# A nanobody against a DUF4019 domain-containing protein from Vibrio

The target was a DUF4019 domain-containing protein from Vibrio; the sequence used may be one domain of it. The binder was a nanobody of 117 residues. All structures here were computed, and every reported effect rests on how a structure prediction model rated the interface, not on a measurement.

Target sequence: MLNEQTATRLDVQQNDSLQWLKIVDLQHYQQSWEKASDYFQSQISQSDWVDAVSAVRSSIGELVSRDITMSKPVTPLSDAPEGEYNQCQYKSTFSQGEFIETVTLLKENGDWKVVGYFVK

Starting binder sequence: QVQLQESGGGLVQPGGSLRLSCAASGSTISDNQVGWYRQAPGKQREPVAISFDEDKTAYAEPVKGRFTISRDNAQNKVYLQMNSLKPEDTAVYYCWLLYKDFSRLSWGQGTQVTVSS

Folding the sequences together gives this model.
């Protein structure tokens, strides 16, 4: 039998990423900013976030499917706060094409919160 | 911190062409999403074109087929070729960069494009 607790820990981080993505998928962009980490909110204003994410999502169209391809701990590359980071990547099909979605999470006060969302 | 500087705006007649350039310094565009927004007087800023990577781009409907975004990662520049210009394309055009690792957004200062006879 596989170790359910180890698999469940990785699944929880994936679940936090997916729950946040559902907010974005519903086009509730203000809420996606409100639900992100304190660090995320310090790096971009709510209005700038709404402008950026709505431009990306409107240009690539409606989500058709999303398949996780990676979930692993990462080390921040630059001036980010010290802490535990995890990165989830998805191969996602939108009506305008296939894209890679990357969600970066930071453990803030015991909870995994989004610090980055990137589509390429 | 990246700094973005647009150039190439100006006055042009309907049907004319302009090429906008955006020079980035302080950070590379190579792994980041870059694009163009525009803001006409009294209007909200709207997307024009996005370069997701070297191969993938997207365009707003009013500019499809007329505008082409491109990037030169080696020169750290982004371009917008604007053909068949119309009076409704009159706006300040802004270059922008979204960092891949964190949701940080940088804007340029803007360059004015005026399409008028």
């Amino acid at each position: 039998m596989l170790n359910e607790q180890t698999a469940t820990r990785l699944d929880v981080q994936q679940n936090d990423s997916l729950q946040w993505l559902k907010i974005v998928d519903l086009q509730h962009y203000q809420q996606s900013w409100e639900k992100a980490s304190d660090y995320f909110q310090s790096q971009i204003s709510q209005s700038d976030w709404v402008d950026a994410v709505s431009a990306v999502r409107s240009s690539i169209g409606e989500l058709v499917s999303r398949d996780i391809t990676m979930s692993k701990p990462v080390t921040p590359l630059s001036d980010a706060p010290e802490g535990e980071y995890n990165q989830c990547q998805y191969k996602s099909t939108f009506s305008q094409g296939e894209f890679i979605e990357t969600v970066t999470l930071l453990k803030e006060n015991g909870d995994w919160k989004v610090v980055g969302y990137f589509v390429k | 911190q990246v700094q973005l500087q647009e150039s190439g705006g100006g006055l042009v007649q309907p049907g004319g062409s302009l090429r906008l350039s955006c020079a980035a310094s302080g950070s590379t565009i190579s792994d980041n999403q870059v694009g163009w927004y525009r803001q006409a007087p009294g209007k909200q800023r709207e997307p024009v074109a996005i370069s997701f990577d070297e191969d993938k781009t997207a365009y707003a409907e009013p500019v499809k087929g007329r505008f082409t975004i491109s990037r030169d990662n080696a020169q750290n520049k982004v371009y917008l070729q604007m053909n068949s210009l119309k009076p409704e394309d009159t706006a300040v055009y802004y270059c922008w960069l979204l960092y891949k690792d964190f949701s940080r957004l940088s804007w340029g200062q803007g360059t004015q494009v005026t399409v008028s006879s």

In its modelled pose, the starting design met the target with all three CDRs and part of its framework. The surface it covered combined helical residues of the target (Y39, F40, D48, W49, A55, V56, S59, I60) with strand residues (Y85, F99, V115, Y117, F118, V119, K120) and a few loop residues (I44, L77, D79, A80). It was largely greasy, with acids at D48, D51 and D79 and a lysine at K120.

CDR3 of the binder supplied F102, which sat among the target's Y39, A80, Y85 and V115, along with L105 against I44 and D48, and R104, which formed a salt bridge with D79. CDR2 placed F52 against I60, F99, V119 and K120, and I50 against V56. From CDR1, Q33 lay on F118 and hydrogen-bonded to the backbone of V119. In the framework, Y37 hydrogen-bonded to the backbone of D51, and P47 rested on A55. This design was the first template; each round below was compared with the template of the moment.

1. The first round made one substitution in CDR2, F to W at position 52. The phenylalanine had lain against I60, F99, V119 and K120 of the target. With tryptophan there, the association of this binder with the target was predicted to deteriorate, so the template stayed as it was. W52 kept I60 and K120 and picked up V56, but it lost F99 and V119, and the hydrogen bond from Q33 to the backbone of V119 went as well. The larger indole was probably a poorer fit for a site that phenylalanine already filled.

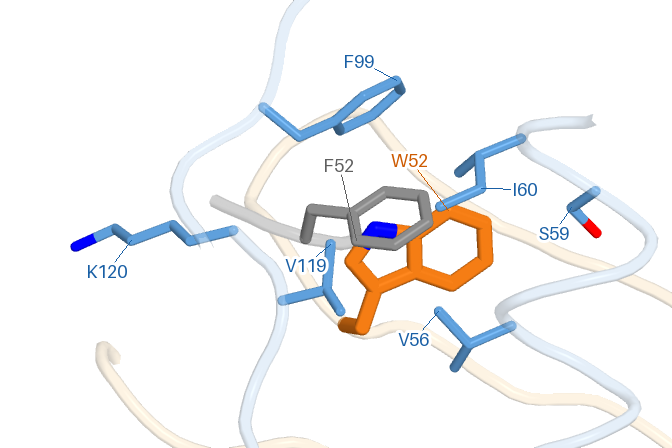
F to W at position 52, old side chain in gray and new one in orange, with target residues V56, S59, I60, F99, V119 and K120 in blue. Dashes in these pictures mark polar contacts in a single prediction; only those that persist from model to model count as bonds in the text.

2. Two substitutions came together: I to V at position 50 in CDR2, and D to S at position 101 in CDR3. I50 had rested on V56 of the target, while D101 had only light contact with L77, T104 and G116. Scored as a pair, they gave a detrimental predicted verdict, and neither was kept. V50 lost V56 and made only faint contact with A55 and S59. S101 kept just a slight touch on G116, and the binder's K100 now sat near the target's K120, two positive charges close together. Valine is smaller than isoleucine and serine lacks aspartate's charge, so either change could have contributed; the round could not separate them.

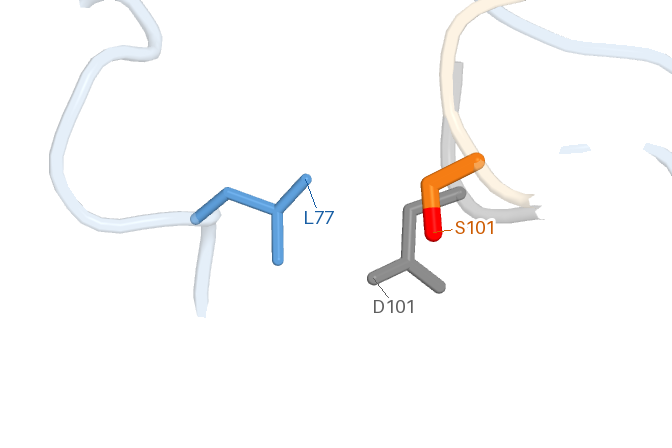
D to S at position 101, with target residue L77.

3. This round put P in place of R at position 104, in CDR3. The arginine had contacted Q43 of the target and formed a salt bridge with D79. Swapping in proline was predicted to leave the nanobody a weaker binder, and the template was unchanged. P104 still met Q43, but the salt bridge was gone, and the neighboring S103 lost its contacts with F40 and W49. Small gains elsewhere, such as L105 reaching A52, did not make up for this. Proline is rigid as well as uncharged, so it may have disturbed the loop around it.

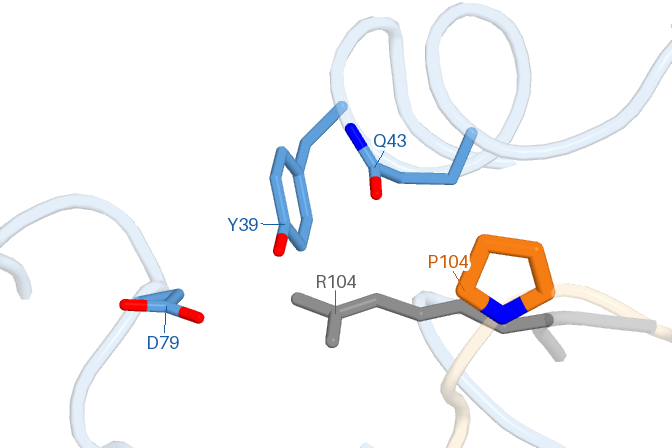
R to P at position 104, with target residues Y39, Q43 and D79.

4. Position 104 was changed again, this time from R to H, starting from the same arginine with its Q43 contact and its salt bridge to D79. The histidine variant was predicted to bind the target much worse, and it was set aside. The model did not settle on a trustworthy placement for this variant, so there were no new contacts to read and the size of the drop stayed unexplained.

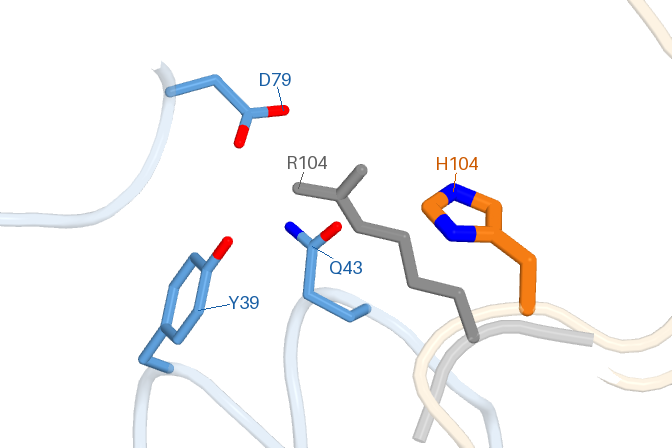
R to H at position 104, with target residues Y39, Q43 and D79.

5. Next came L to Y at position 98, in CDR3. The leucine had made only slight contact with F118 of the target. With tyrosine there, the association was predicted to improve, and Y98 was carried into the template. The new side chain lay against W49, A52 and F118 and hydrogen-bonded to the backbone of Y117. Elsewhere, the binder's W107 gained a hydrogen bond to D48. Tyrosine offers both an aromatic ring and a polar hydroxyl, which probably suited a spot where greasy residues lie beside exposed backbone.

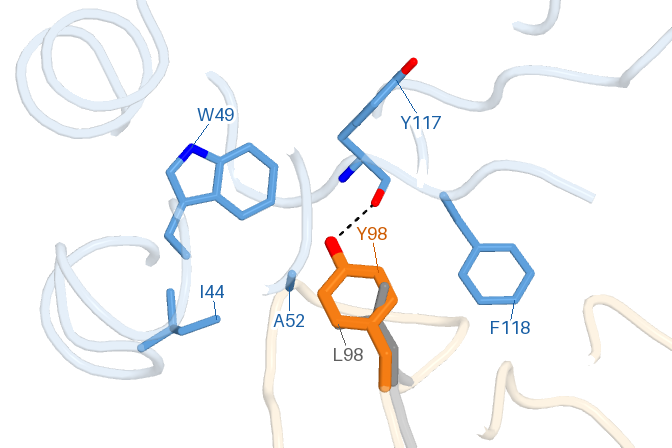
L to Y at position 98, with target residues I44, W49, A52, Y117 and F118.

6. In CDR1, Q became L at position 33. The glutamine had covered F118 of the target and hydrogen-bonded to the backbone of V119. Scored on the Y98 template, the leucine variant earned a beneficial predicted verdict, and L33 joined the template. It kept the contact with F118 and gave up the hydrogen bond. A likely reason is that a greasy side chain is more at home against phenylalanine than a polar amide, enough here to outweigh one lost hydrogen bond.

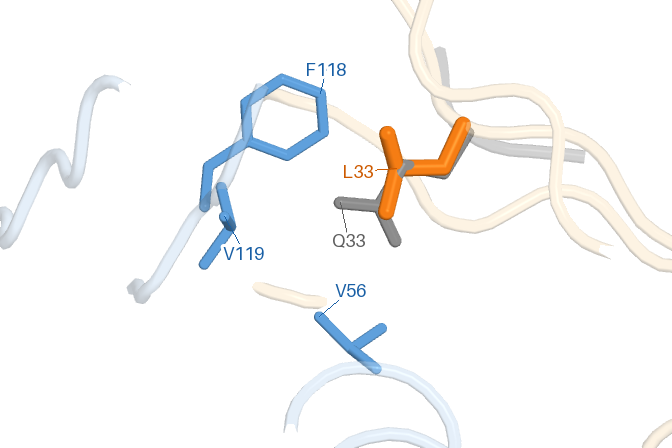
Q to L at position 33, with target residues V56, F118 and V119.

7. Two CDR3 substitutions were made at once: K to Y at position 100 and L to W at position 105. K100 had rested on F118 of the target, and L105 had sat against I44, D48 and A52. Swapping in both was predicted to leave a much weaker binder, so neither was kept. Y100 held on to F118 and added a hydrogen bond to Q89, while W105 kept I44 and A52 but lost D48. Tryptophan may have been too bulky for leucine's place, but the pair was never split, and the contacts alone do not account for so large a fall.

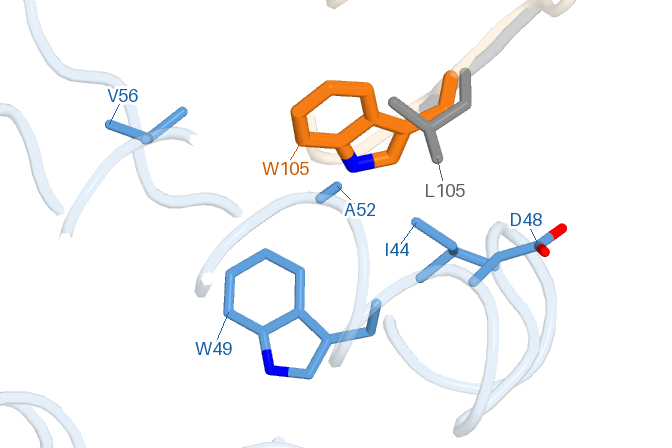
L to W at position 105, with target residues I44, D48, W49, A52 and V56.

8. Position 100 was then changed alone, from K to N. The lysine's contact in the template was with F118 of the target. The asparagine variant was predicted to bind about as well as the template, which was left unchanged. N100 still lay on F118. The binder's W96 gained A52, while R104 lost its salt bridge with D79. Since asparagine kept the same contact, the lysine's charge was probably not essential here.

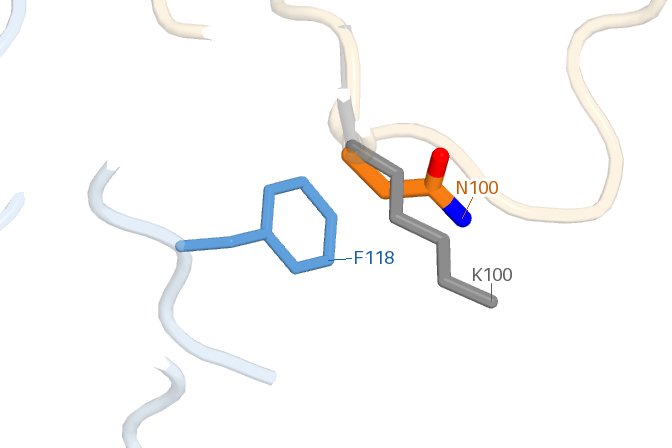
K to N at position 100, with target residue F118.

9. This round paired L to V at position 33 with R to K at position 104. L33 had covered F118 of the target, and R104 had hydrogen-bonded to Y39 and bridged to D79. With both in place, the association was predicted to deteriorate sharply, and the template kept its leucine and arginine. V33 still met F118. K104 kept the salt bridge and touched Q43, but lost the hydrogen bond to Y39. Valine is smaller than leucine and lysine offers fewer hydrogen bonds than arginine, yet such modest contact changes hardly explain a drop this large.

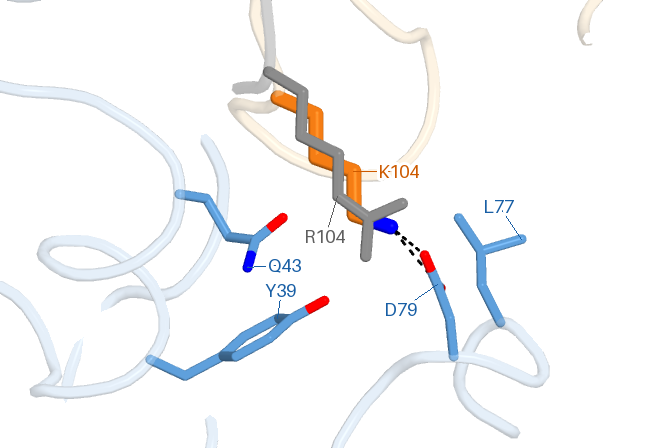
R to K at position 104, with target residues Y39, Q43, L77 and D79.

10. D to V at position 101 replaced an aspartate that lay against L77 of the target. Scored alone, it gave a strongly detrimental predicted verdict, and D101 stayed. V101 lost L77 and only grazed T104 and G116. L105 lost A52, and K100 again came near the target's K120. Removing the acid may have left those two positive charges less well balanced.

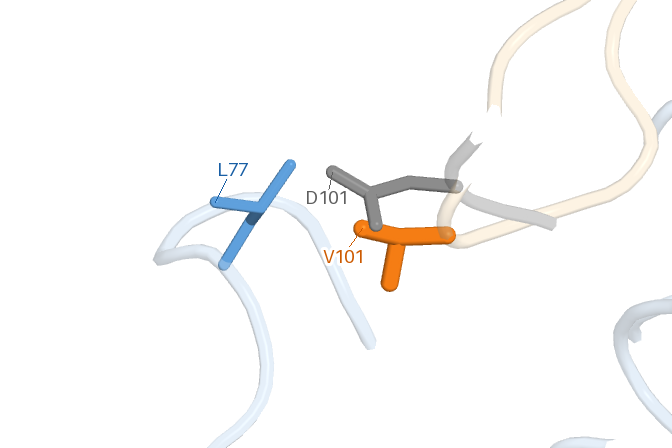
D to V at position 101, with target residue L77.

11. Position 52 was revisited, with F changed to M. In the current template, F52 had touched V56, I60, F99, V119 and K120 of the target. Swapping in methionine was predicted to leave a much weaker binder, and F52 was retained. M52 kept only I60 and F99, and the framework's R45 lost its salt bridge with D51. Methionine is greasy but has no aromatic ring, and it seems to have covered this patch less fully.

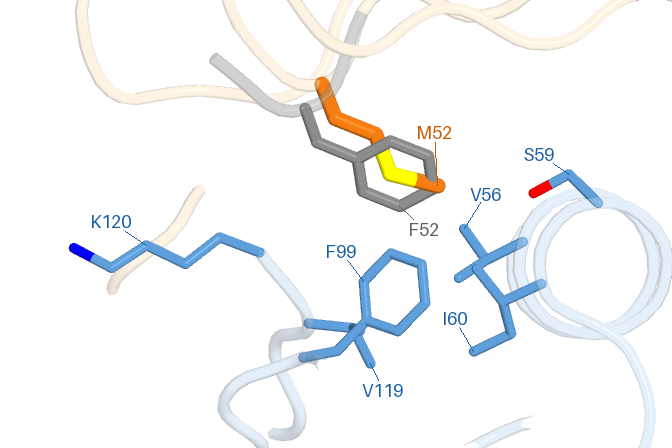
F to M at position 52, with target residues V56, S59, I60, F99, V119 and K120.

12. In CDR1, D became S at position 31. The aspartate sat at the margin of the interface, with only slight contact with F118 of the target. The serine variant was predicted to bind worse, and the template did not change. S31 touched F118 just as lightly, and no other contact shifted, so the contacts offer no explanation.

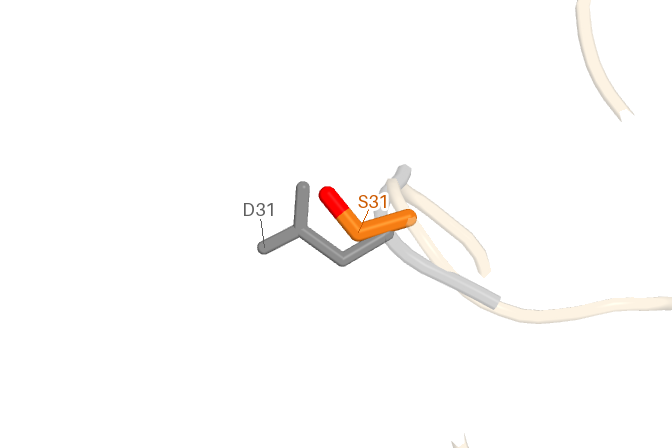
D to S at position 31, where no target residue is close enough to be drawn.

13. Two substitutions were made together: A to R at position 58 in CDR2, and R to S at position 104 in CDR3. A58 had rested on S59 of the target; R104 had its hydrogen bond to Y39 and its salt bridge with D79. With both changes, the association was predicted to hold at about the same level, and neither was carried forward. R58 kept S59 and added a hydrogen bond to the backbone of Q96, while S104 had only Q43. The new arginine may have offset the loss of the old one, though the pair was not tested apart.

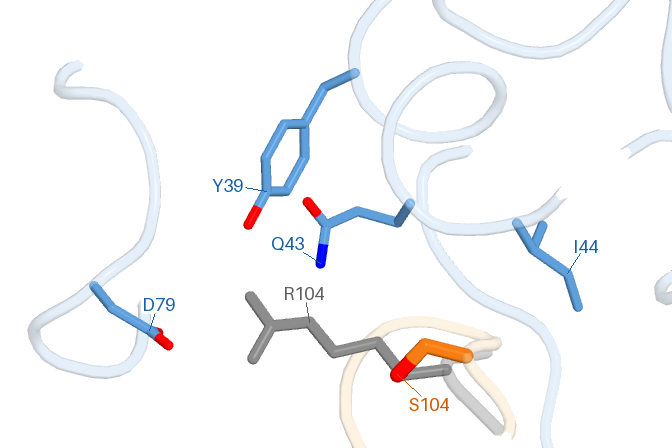
R to S at position 104, with target residues Y39, Q43, I44 and D79.

14. D to T at position 101 again removed the aspartate from its place against L77 of the target. Scored against the template, threonine drew a detrimental predicted verdict, and D101 stayed. T101 had no lasting contact with the target, and the binder's R45 lost its salt bridge with D48. Like serine and valine before it, threonine carries no negative charge, which may be what this position misses.

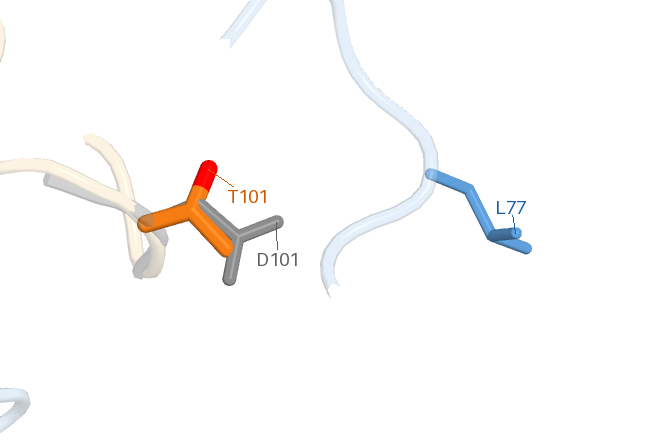
D to T at position 101, with target residue L77.

15. S became W at position 103, in CDR3. The serine had sat against F40 and W49 of the target and hydrogen-bonded to the backbone of Y117. Swapping in tryptophan was predicted to leave a weaker binder, and S103 was kept. W103 met T104, V115 and G116 instead. Around it, Y98 lost A52, and F102 lost Y39 and A80. So large a side chain probably crowded its neighbors out of their places.

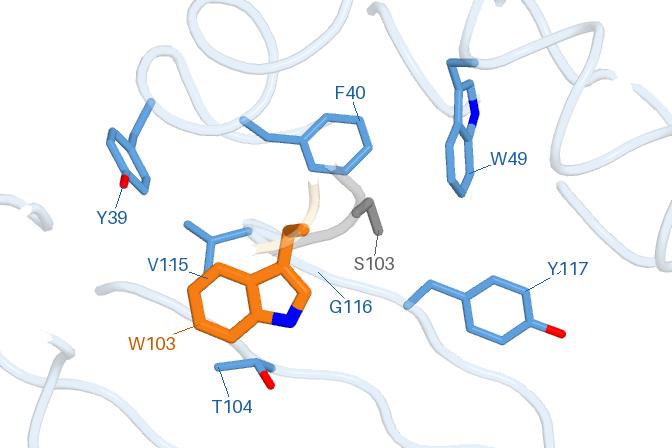
S to W at position 103, with target residues Y39, F40, W49, T104, V115, G116 and Y117.

16. This round joined D to T at position 53 in CDR2 with Y to G at position 99 in CDR3. D53 had no lasting contact with the target, and Y99 had only a slight one with F118. The double variant was predicted to bind the target better, and both substitutions entered the template. T53 now lay on F118, while G99 touched it as lightly as the tyrosine had. L33 reached V56, W96 reached A52 and F102 reached T104, although S103 lost F40 and W49. Threonine can offer a methyl group to a phenylalanine where aspartate offers a charge, but the two changes were never separated, so the credit is shared.

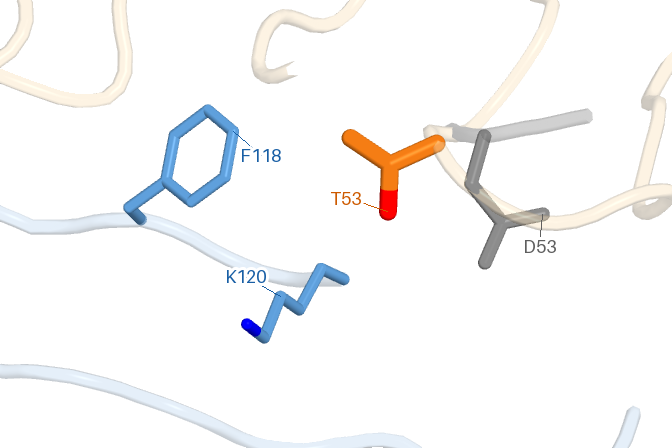
D to T at position 53, with target residues F118 and K120.

17. L to Y at position 33 was combined with R to I at position 104. L33 had covered V56 and F118 of the target, and R104 had hydrogen-bonded to Y39 and bridged to D79. With both in place, the association was predicted to deteriorate badly, and the template stood. No reliable placement emerged for this variant, so its contacts cannot be read and the two changes cannot be told apart.

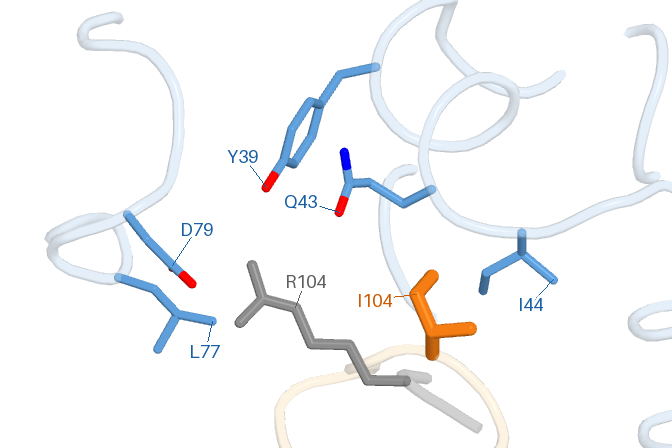
R to I at position 104, laid onto the earlier design's pose, with target residues Y39, Q43, I44, L77 and D79.

18. The substitution here was I to T at position 50, where the isoleucine had rested on A55 and V56 of the target. Scored alone, threonine gave a strongly detrimental predicted verdict, and I50 was kept. T50 made a hydrogen bond to S59 but lost both greasy contacts. T53 also came away from F118, and W96 from A52. A smaller, more polar side chain was probably a poor trade against a greasy stretch of helix.

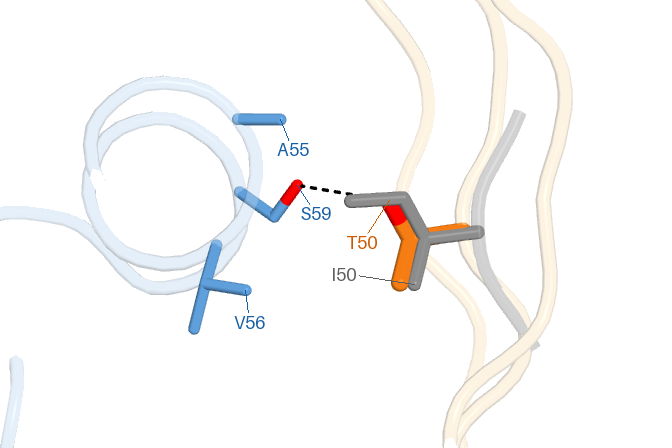
I to T at position 50, with target residues A55, V56 and S59.

The best design was therefore the template set in round 16, which carried L33, T53, Y98 and G99. It was predicted to be a far stronger binder than the starting design, with a confidently modelled interface.

Final binder sequence: QVQLQESGGGLVQPGGSLRLSCAASGSTISDNLVGWYRQAPGKQREPVAISFTEDKTAYAEPVKGRFTISRDNAQNKVYLQMNSLKPEDTAVYYCWLYGKDFSRLSWGQGTQVTVSS

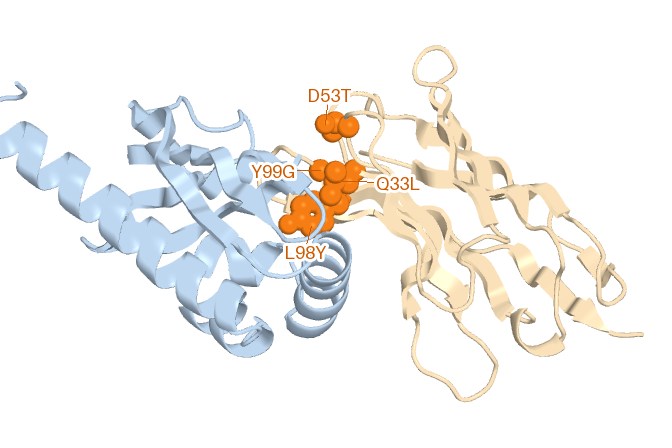
The whole final complex, target in pale blue and binder in pale orange, with the side chains that differ from the start as orange spheres.

What this target wants from a binder, as far as these predictions go, is a greasy, partly aromatic surface with a few well-placed polar groups. In CDR2, they favor phenylalanine at position 52, against I60 and F99, since both tryptophan and methionine were expected to weaken binding. They also favor isoleucine at position 50, against A55 and V56. Threonine failed there alone, and valine failed in company with a change at position 101. Threonine at position 53 came with a gain, but only alongside glycine at position 99.

In CDR3, tyrosine at position 98 looked well suited to the ground between the helix at A52 and the strand at Y117 and F118. Position 101 favored aspartate: valine and threonine each did worse alone, as did serine in a pair. Position 103 favored a small serine over tryptophan. Position 100 accepted asparagine as readily as lysine. F102 had the most target contacts of any binder residue in the final model, but it was never varied, so its importance is inferred from contacts alone.

In CDR1, leucine at position 33 was preferred to glutamine against F118; valine and tyrosine were tried only beside changes at position 104. The aspartate at position 31 also seemed worth keeping, for reasons the contacts do not show.

Position 104 calls for the most caution. Proline and histidine were each predicted to hurt, yet serine was tolerated alongside arginine at position 58, and lysine kept the salt bridge with D79 in a pair that still fared much worse. Arginine is the safer choice, but that salt bridge alone does not explain the pattern. Above all, the predictions advise against bulky tryptophan at positions 52 and 103, polar or shortened side chains at position 50, and loss of the acid at position 101.